Reshaping a minibinder against a universal stress protein

The target is a homolog of universal stress protein A. Its site combines an exposed strand, a largely hydrophobic helical surface and the loops around them.

The target sequence is: MYKHILVAVDLSEESPILLKKAVGIAKRHDAKLSIIHVDVNFSDLYTGLIDVNMSSMQDRISTETQKALLDLAESVDYPISEKLSGSGDLGQVLSDAIEQYDVDLLVTGHHQDFWSKLMSSTRQVMNTIKIDMLVVPLRDE

The starting binder, 70 residues long, is: QEVYAYSAEEFWEYMFYLMREARKRNEAEEVIINLQDEDDPNLFYRFRLRIFKDGDDPAFHLQRLGARHQ

Backbone model:
């Protein structure tokens, strides 16, 4: 029985598909559902994890990214507990979010580059996949 | 069915290969992926990769099972 599901999104046209899948799972488990975007191309002005609804953090995230995350959260009929944007080391950002918010399921697409950056060593694999993961295939792949 | 990965890179290659093959067949499958510890060559961390239909589309559930010495 999952209690908190985190969805890693790239804010592409596939992100709503991924999120809808996670909503179905969250409903079956009566789980909290949160979303996170990790910007691997983000400037290095800030690294770490930002809650996009906090006004004190708005100047550390682009307006386009903030709007995309908020629009995505509003596109589903299920409450989104946390709306997060992260920058820096992808594996560290996800690991921090998992620990900080007591996440017990990570939902993601099947992007090979995302995974190789996330878990480049056995230690990182073990630190990240200490919770269950659900990988949802993209429709074209 | 079980496969052995001796590095994180091999773990990734097996996982994505298995996912691509399972998508083609769209069948329920289960594979155990054994990942070798960095320091102890006899210690393996075990993961269950399950391919199943959840609703209309197949999904790939990766679950940590624990460690095993060989």
């Amino acid at each position: 029985m999952y209690k908190h599901i985190l969805v890693a999104v790239d804010l592409s046209e596939e992100s709503p598909i991924l999120l809808k899948k996670a909503v179905g799972i969250a409903k079956r488990h009566d789980a909290k559902l949160s979303i996170i975007h990790v910007d691997v191309n983000f400037s290095d002005l800030y690294t770490g994890l930002i809650d996009v609804n906090m006004s004190s953090m708005q100047d550390r995230i682009s307006t386009e990214t903030q709007k995309a995350l908020l629009d995505l959260a509003e596109s589903v009929d299920y409450p989104i507990s946390e709306k997060l944007s992260g920058s820096g080391d992808l594996g560290q950002v996800l690991s921090d979010a998992i620990e900080q918010y007591d996440v017990d399921l990570l939902v993601t697409g099947h992007h090979q580059d995302f995974w190789s950056k996330l878990m480049s060593s056995t230690r990182q694999v073990m630190n990240t996949i200490k919770i269950d993961m659900l990988v949802v295939p993209l429709r074209d792949e | 069915q079980e496969v052995y990965a001796y590095s994180a890179e091999e773990f990734w290659e097996y996982m994505f290969y298995l996912m691509r093959e399972a998508r083609k067949r769209n069948e329920a499958e289960e594979v155990i992926i054994n990942l070798q510890d960095e320091d102890d060559p006899n210690l393996f961390y075990r993961f269950r990769l399950r391919i199943f239909k959840d609703g209309d589309d197949p999904a790939f559930h990766l679950q940590r099972l624990g460690a095993r010495h060989q």

All structures here are computed, and each effect on binding is a judgment drawn from a predicted interface rather than a measurement. Every mutation is in the binder, and every mutant is compared with the working design, the best one so far.

Binder Arg23 rests on target Pro137 and hydrogen-bonds to the Leu138 backbone, while loop residue Asp37 has no steady partner. Which way does predicted affinity move with Arg23→Gly + Asp37→Glu? It stays about level, and the starting design remains. Neither new residue holds the target, suggesting that the arginine's contacts are dispensable here.

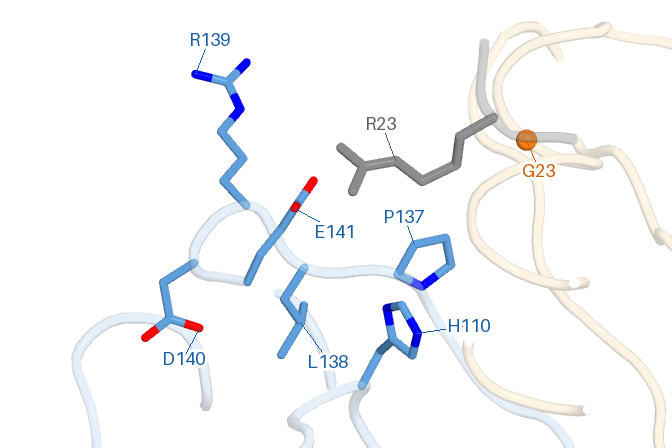
Arg23→Gly near target Pro137 and Leu138, with the old side chain gray, the new residue orange and target residues blue. Each close-up shows one of several predicted models, with close polar atoms joined by dashes; the text follows the consensus of the predictions, so the two can differ.

On the binder's helix, Trp12 lies against target Trp115 and Met119, bonding to the latter's backbone, and Met19 meets His110 and Val135. What is the net effect of Trp12→Tyr + Met19→Phe? A gain in predicted binding, and both are carried forward. Tyr12 keeps those neighbors, adds Ser116 and bonds instead to the Gln112 backbone, while Phe19 retains methionine's partners. The hydroxyl, the rigid phenyl ring or both may help.

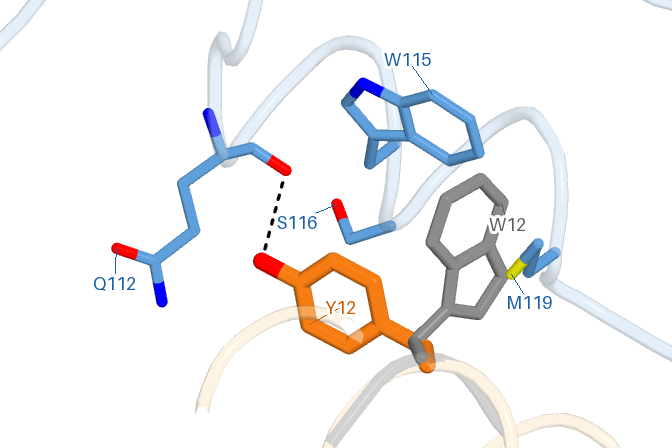
Trp12→Tyr beside target Gln112, Trp115, Ser116 and Met119.

Phe19 now covers target His110 and Val135, while binder Arg20 makes no lasting contact. Is Phe19→Asp + Arg20→Glu beneficial, detrimental or neutral? Detrimental, by prediction, so it is dropped. Asp19 reaches only Pro137, and a carboxylate probably suits this partly nonpolar patch poorly.

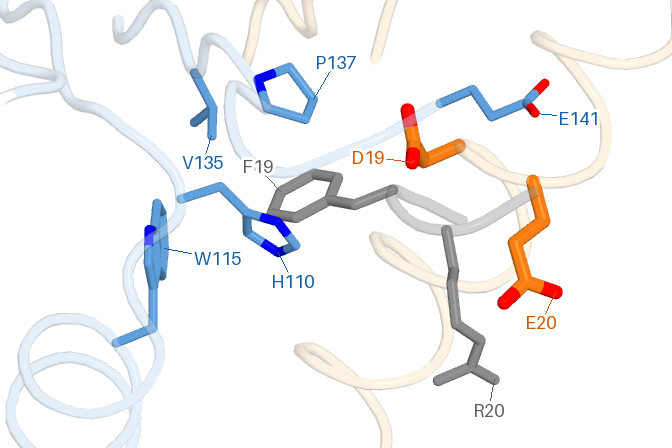
Phe19→Asp + Arg20→Glu near target His110, Val135 and Pro137.

Helix residue Met15 touches target Trp115 and Met119, and Phe47, on the binder's third strand, touches Met126 and Ile129. Where does Met15→Gln + Phe47→Leu send modelled affinity? Downward, and the working design stands. Gln15 only grazes His110 and Trp115, while Leu47 keeps both partners with a smaller side chain. Thinner hydrophobic packing is a plausible cause.

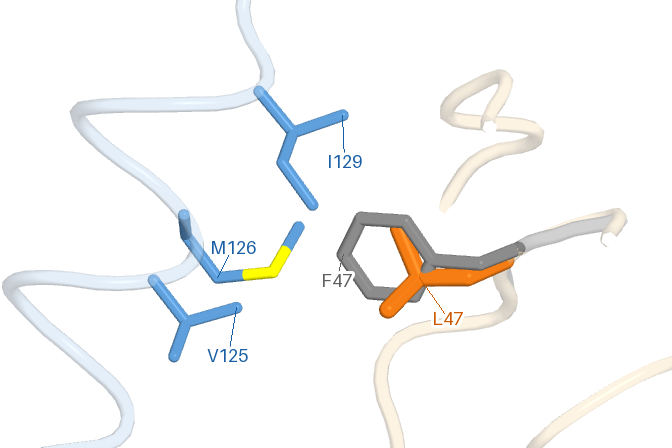
Phe47→Leu facing target Val125, Met126 and Ile129.

Ala8, at the start of the binder's helix, sits against target Ser121, and Asp37 brushes Thr122. What does Ala8→Gly + Asp37→Asn do to binding overall? It brings a large predicted loss and is discarded. Both new residues merely skim the target, and binder Phe11 and Phe19 lose Val125 and Val135, respectively, although other contacts form. Glycine may loosen the helix as well as removing a packing methyl group.

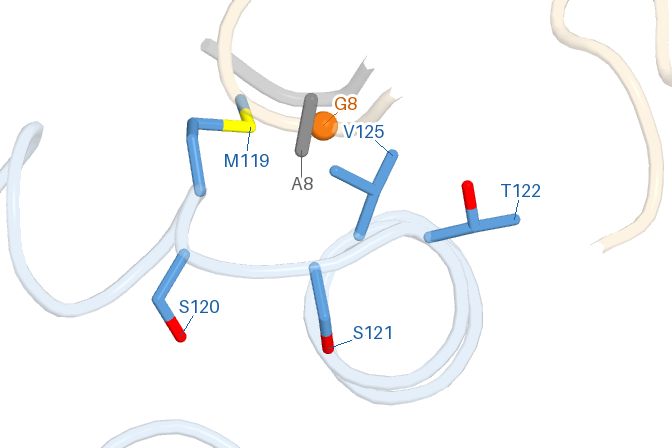
Ala8→Gly near target Met119, Ser121 and Thr122.

With Ala8 still on target Ser121, helix residue Phe16 leans on His110 and Gln112. Does Ala8→Asn + Phe16→Asn help, harm or change nothing? It harms predicted binding and is set aside. Asn8 hydrogen-bonds to Thr122 and Asn16 to His110, but binder Leu35 leaves Thr122 and Val125. The new bonds apparently cannot repay the lost packing.

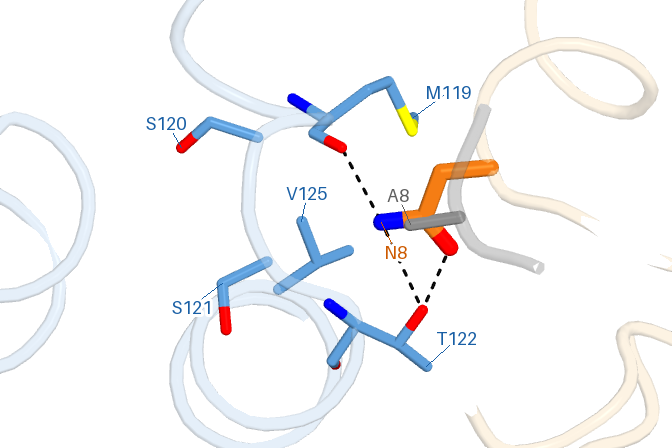
Ala8→Asn beside target Ser121 and Thr122.

Tyr12 bonds to target Gln112 and contacts Trp115, Ser116 and Met119. Leu62, on the binder's fourth strand, nestles against Ile129 and Met133, pairing backbones with the latter. Which direction does computed affinity take with Tyr12→Glu + Leu62→Tyr? Downward, so neither stays. Glu12 retains only Met119, while Tyr62 keeps the backbone bond but shifts its packing to Val135. Either loss of fit could be responsible.

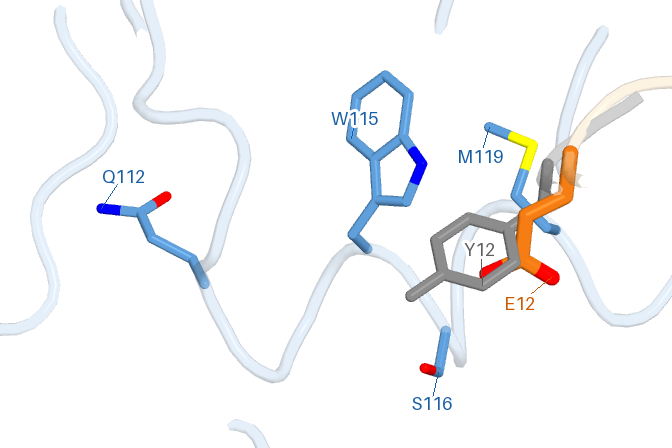
Tyr12→Glu near target Gln112, Trp115 and Met119.

Binder Phe47 and Leu62 share target Ile129 and also touch Met126 and Met133, respectively. What is the net result of Phe47→Trp + Leu62→Asn? A large loss in predicted binding, and the pair is rejected. The binder cannot be placed reliably, so there are no contacts to interpret. Extra bulk beside a new polar group might disrupt this hydrophobic cluster.

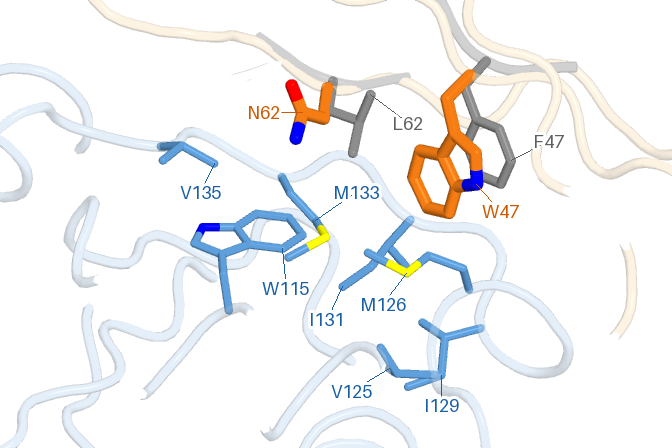
Phe47→Trp + Leu62→Asn with target Met126, Ile129 and Met133.

Helix residue Ala22 has no steady target contact, while Phe60 pairs backbones with target Val135 and rests on Pro137. Would you call Ala22→Phe + Phe60→Ile beneficial, detrimental or neutral? Beneficial in the prediction, making it the working design. Ile60 keeps the backbone bond, and Phe22 finds no partner. Binder Phe19 picks up Pro137, and Asp54 gains a backbone hydrogen bond to target Lys21, so the benefit may come indirectly from the binder settling differently.

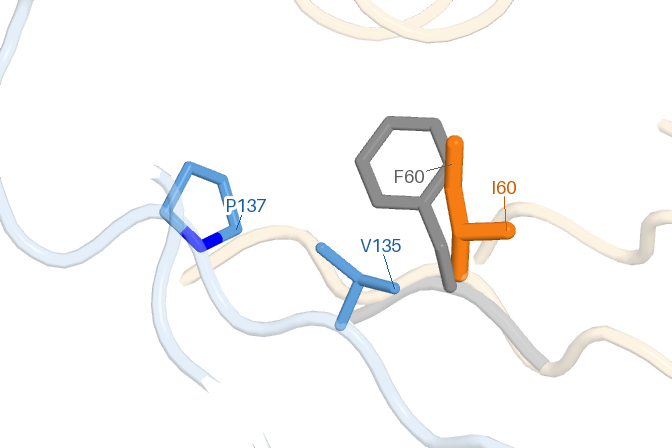
Phe60→Ile beside target Val135 and Pro137.

Phe16 now lies on target His110 and Trp115, while Glu29, on the binder's second strand, has no stable contact. Which way does expected affinity go with Phe16→Arg + Glu29→Arg? Upward, and both are kept. Arg16 forms a salt bridge with target Glu141, binder Tyr12 gains a bond to the His110 backbone, and Phe47 reaches Val125. Arg29 stays unengaged, so the new charge pair is a likely contributor, though it is not tested alone.

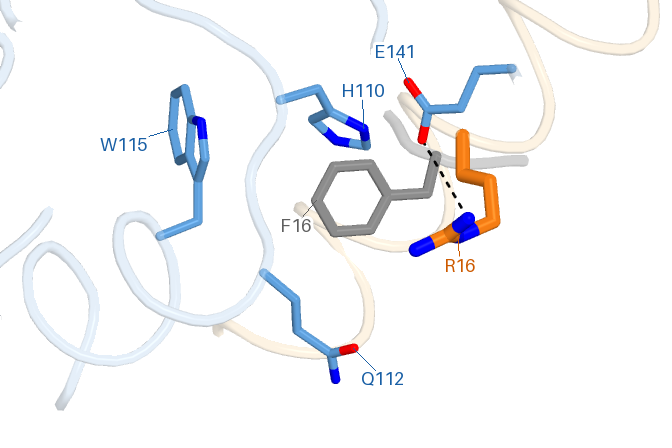
Phe16→Arg near target His110, Trp115 and Glu141.

Along the binder's fourth strand, Ala59 contacts target Leu134 and Gln63 grazes Asp132. On balance, what does Ala59→Val + Gln63→Asn do? It has no clear effect on predicted binding and is not adopted. Both residues keep the same partners, and the contacts gained and lost elsewhere may offset each other.

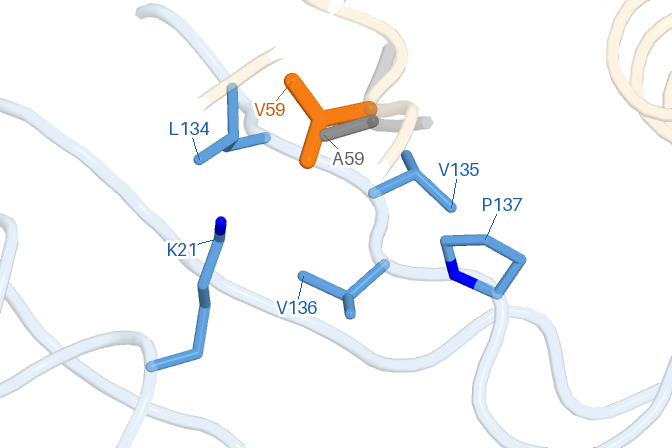
Ala59→Val beside target Leu134 and its neighbors.

Met15 now meets target His110 and Trp115, while Leu62 touches Ile129 and bonds to the Met133 backbone. Is Met15→Leu + Leu62→Phe helpful, harmful or neutral? Strongly harmful to modelled binding, so it is dropped. Phe62 adds packing against Met133 and Val135, yet Leu15 loses His110, as does the hydrogen bond from binder Tyr12. The larger ring or the branched leucine may push the helix out of position.

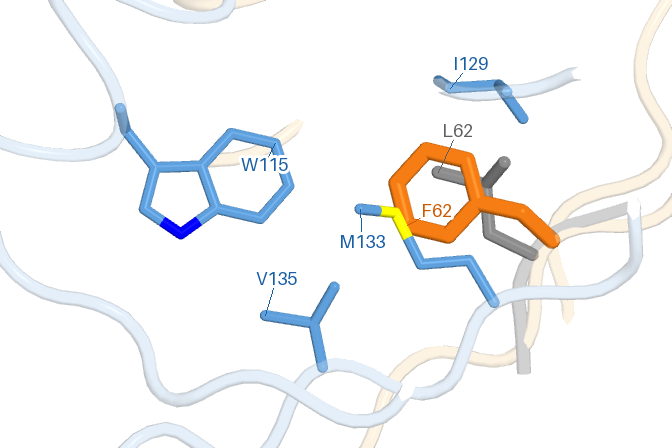
Leu62→Phe among target Ile129, Met133 and Val135.

Ala8 now rests on target Met119, and third-strand Phe52 on Leu134. Where does predicted affinity move with Ala8→Val + Phe52→Tyr? Downward, leaving the working design unchanged. Val8 keeps Met119, but Tyr52 hardly reaches Leu134. That weakened contact, or valine's poorer fit to a helix, could explain the decline.

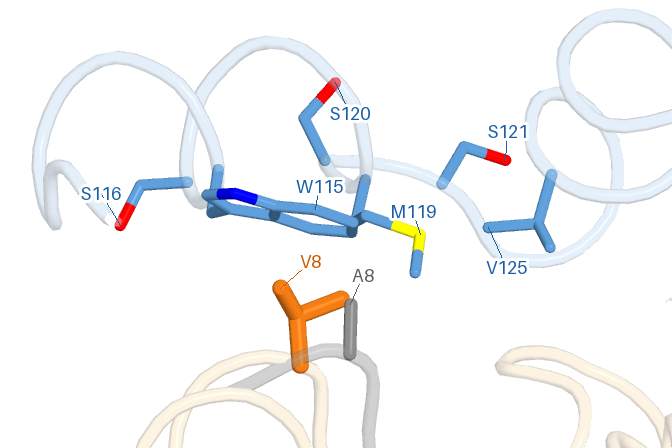
Ala8→Val near target Met119 and Ser121.

Ala8 again starts on target Met119, and Met15 on His110 and Trp115. What is the net effect of Ala8→Pro + Met15→Gln? Essentially none on computed binding, so the working design stays. Pro8 adds Ser121, and Gln15 keeps both partners while hydrogen-bonding to His110. Proline is often tolerated at a helix start, and the result cautions against blaming Gln15 alone for the earlier loss.

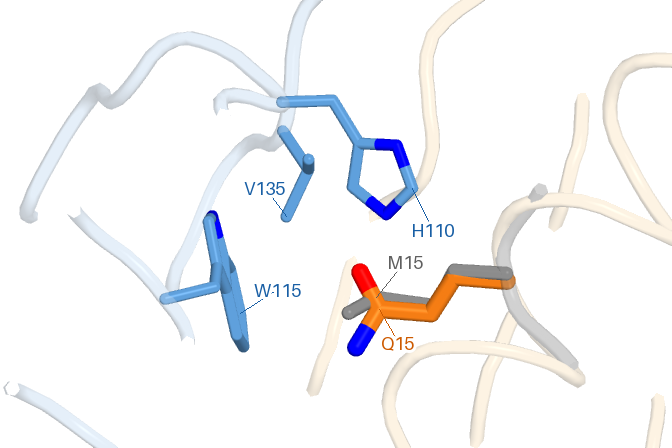
Met15→Gln beside target His110 and Trp115.

Binder Asp37 skims target Thr122, while fourth-strand Asp57 forms a salt bridge with target Lys21. Which word fits Asp37→His + Asp57→Gln: beneficial, detrimental or neutral? Detrimental, as modelled, and neither is kept. His37 only brushes Arg123, Gln57 scarcely meets Lys21, and binder Tyr12 loses its bond to the His110 backbone. Removing the charge opposite the lysine probably contributes.

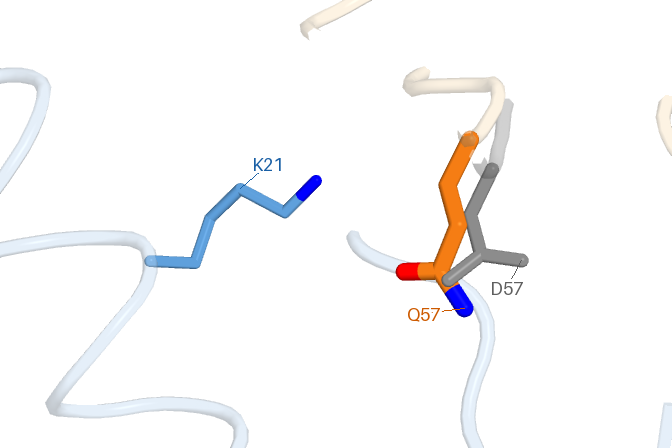
Asp57→Gln opposite target Lys21.

Helix residue Phe11 presses on target Met119, and third-strand Tyr45 on Thr122 and Met126. Which direction does Phe11→Leu + Tyr45→His take predicted affinity? Downward, so the pair is discarded. Leu11 just grazes Met126, His45 moves to Asn127, and binder Arg16 loses its salt bridge. The smaller side chains seem to cover this surface less well.

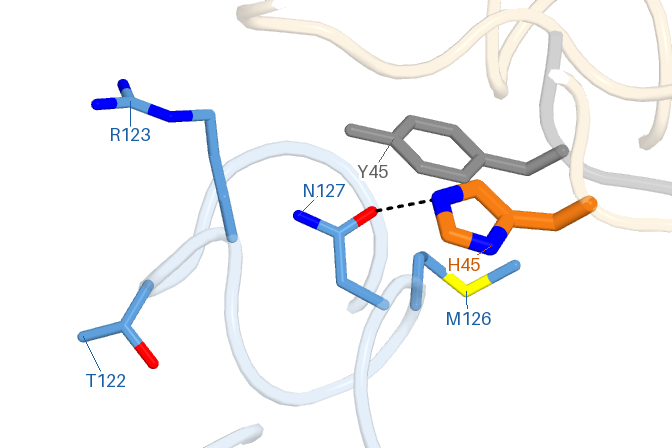
Tyr45→His near target Thr122, Met126 and Asn127.

Binder loop residue Ser7 lacks a steady partner, while His61 hydrogen-bonds to target Tyr2 and Asp132. Is Ser7→Leu + His61→Arg favorable, unfavorable or neutral? Unfavorable for predicted binding, and it is not retained. Leu7 stays unengaged, and Arg61 makes only glancing contacts, with no salt bridge to Asp132. Histidine's geometry may matter more here than a positive charge.

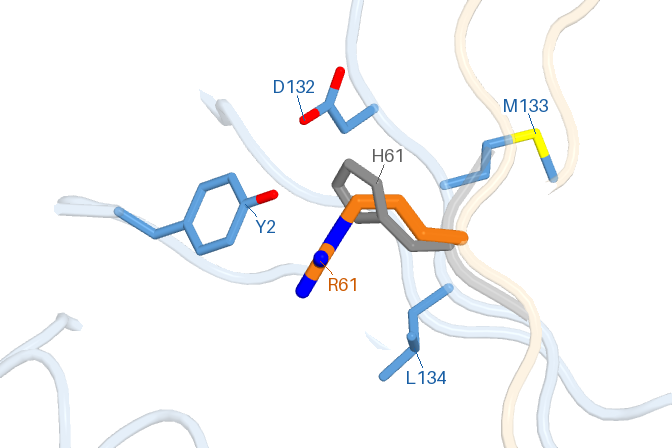
His61→Arg near target Tyr2 and Asp132.

The best design overall carries Trp12→Tyr + Phe16→Arg + Met19→Phe + Ala22→Phe + Glu29→Arg + Phe60→Ile. It is predicted to bind far better than the start, with a confidently modelled interface.

Its sequence is: QEVYAYSAEEFYEYMRYLFREFRKRNEAREVIINLQDEDDPNLFYRFRLRIFKDGDDPAIHLQRLGARHQ

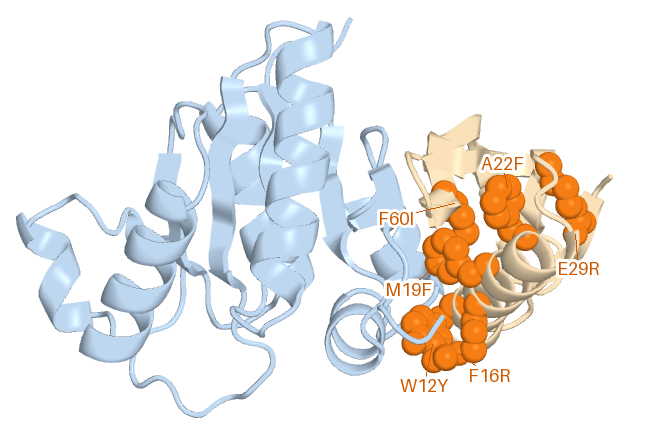
The final complex, with the target pale blue, the binder pale orange and side chains that differ from the start as orange spheres.

The predictions favor a binder that pairs a strand with the target, using the backbones of positions 60 and 62 against Val135 and Met133. Around it they favor leucine at 62 against target Ile129, histidine at 61 between Tyr2 and Asp132, phenylalanine at 52 on Leu134, and large aromatics at 45 and 47 over Met126. On the binder's helix, they favor alanine or perhaps proline at 8, phenylalanines at 11 and 19, and tyrosine at 12 with methionine or possibly glutamine at 15 beside target His110 and Trp115. Opposite charges complete the fit, with binder Arg16 facing target Glu141 and binder Asp57 facing target Lys21.

Because the mutations come in pairs, each preference is an inference. Within that limit, the predictions favor avoiding glycine at 8, acids at 12 and 19, aromatic or polar replacements at 62, arginine at 61 and loss of the charge at 57.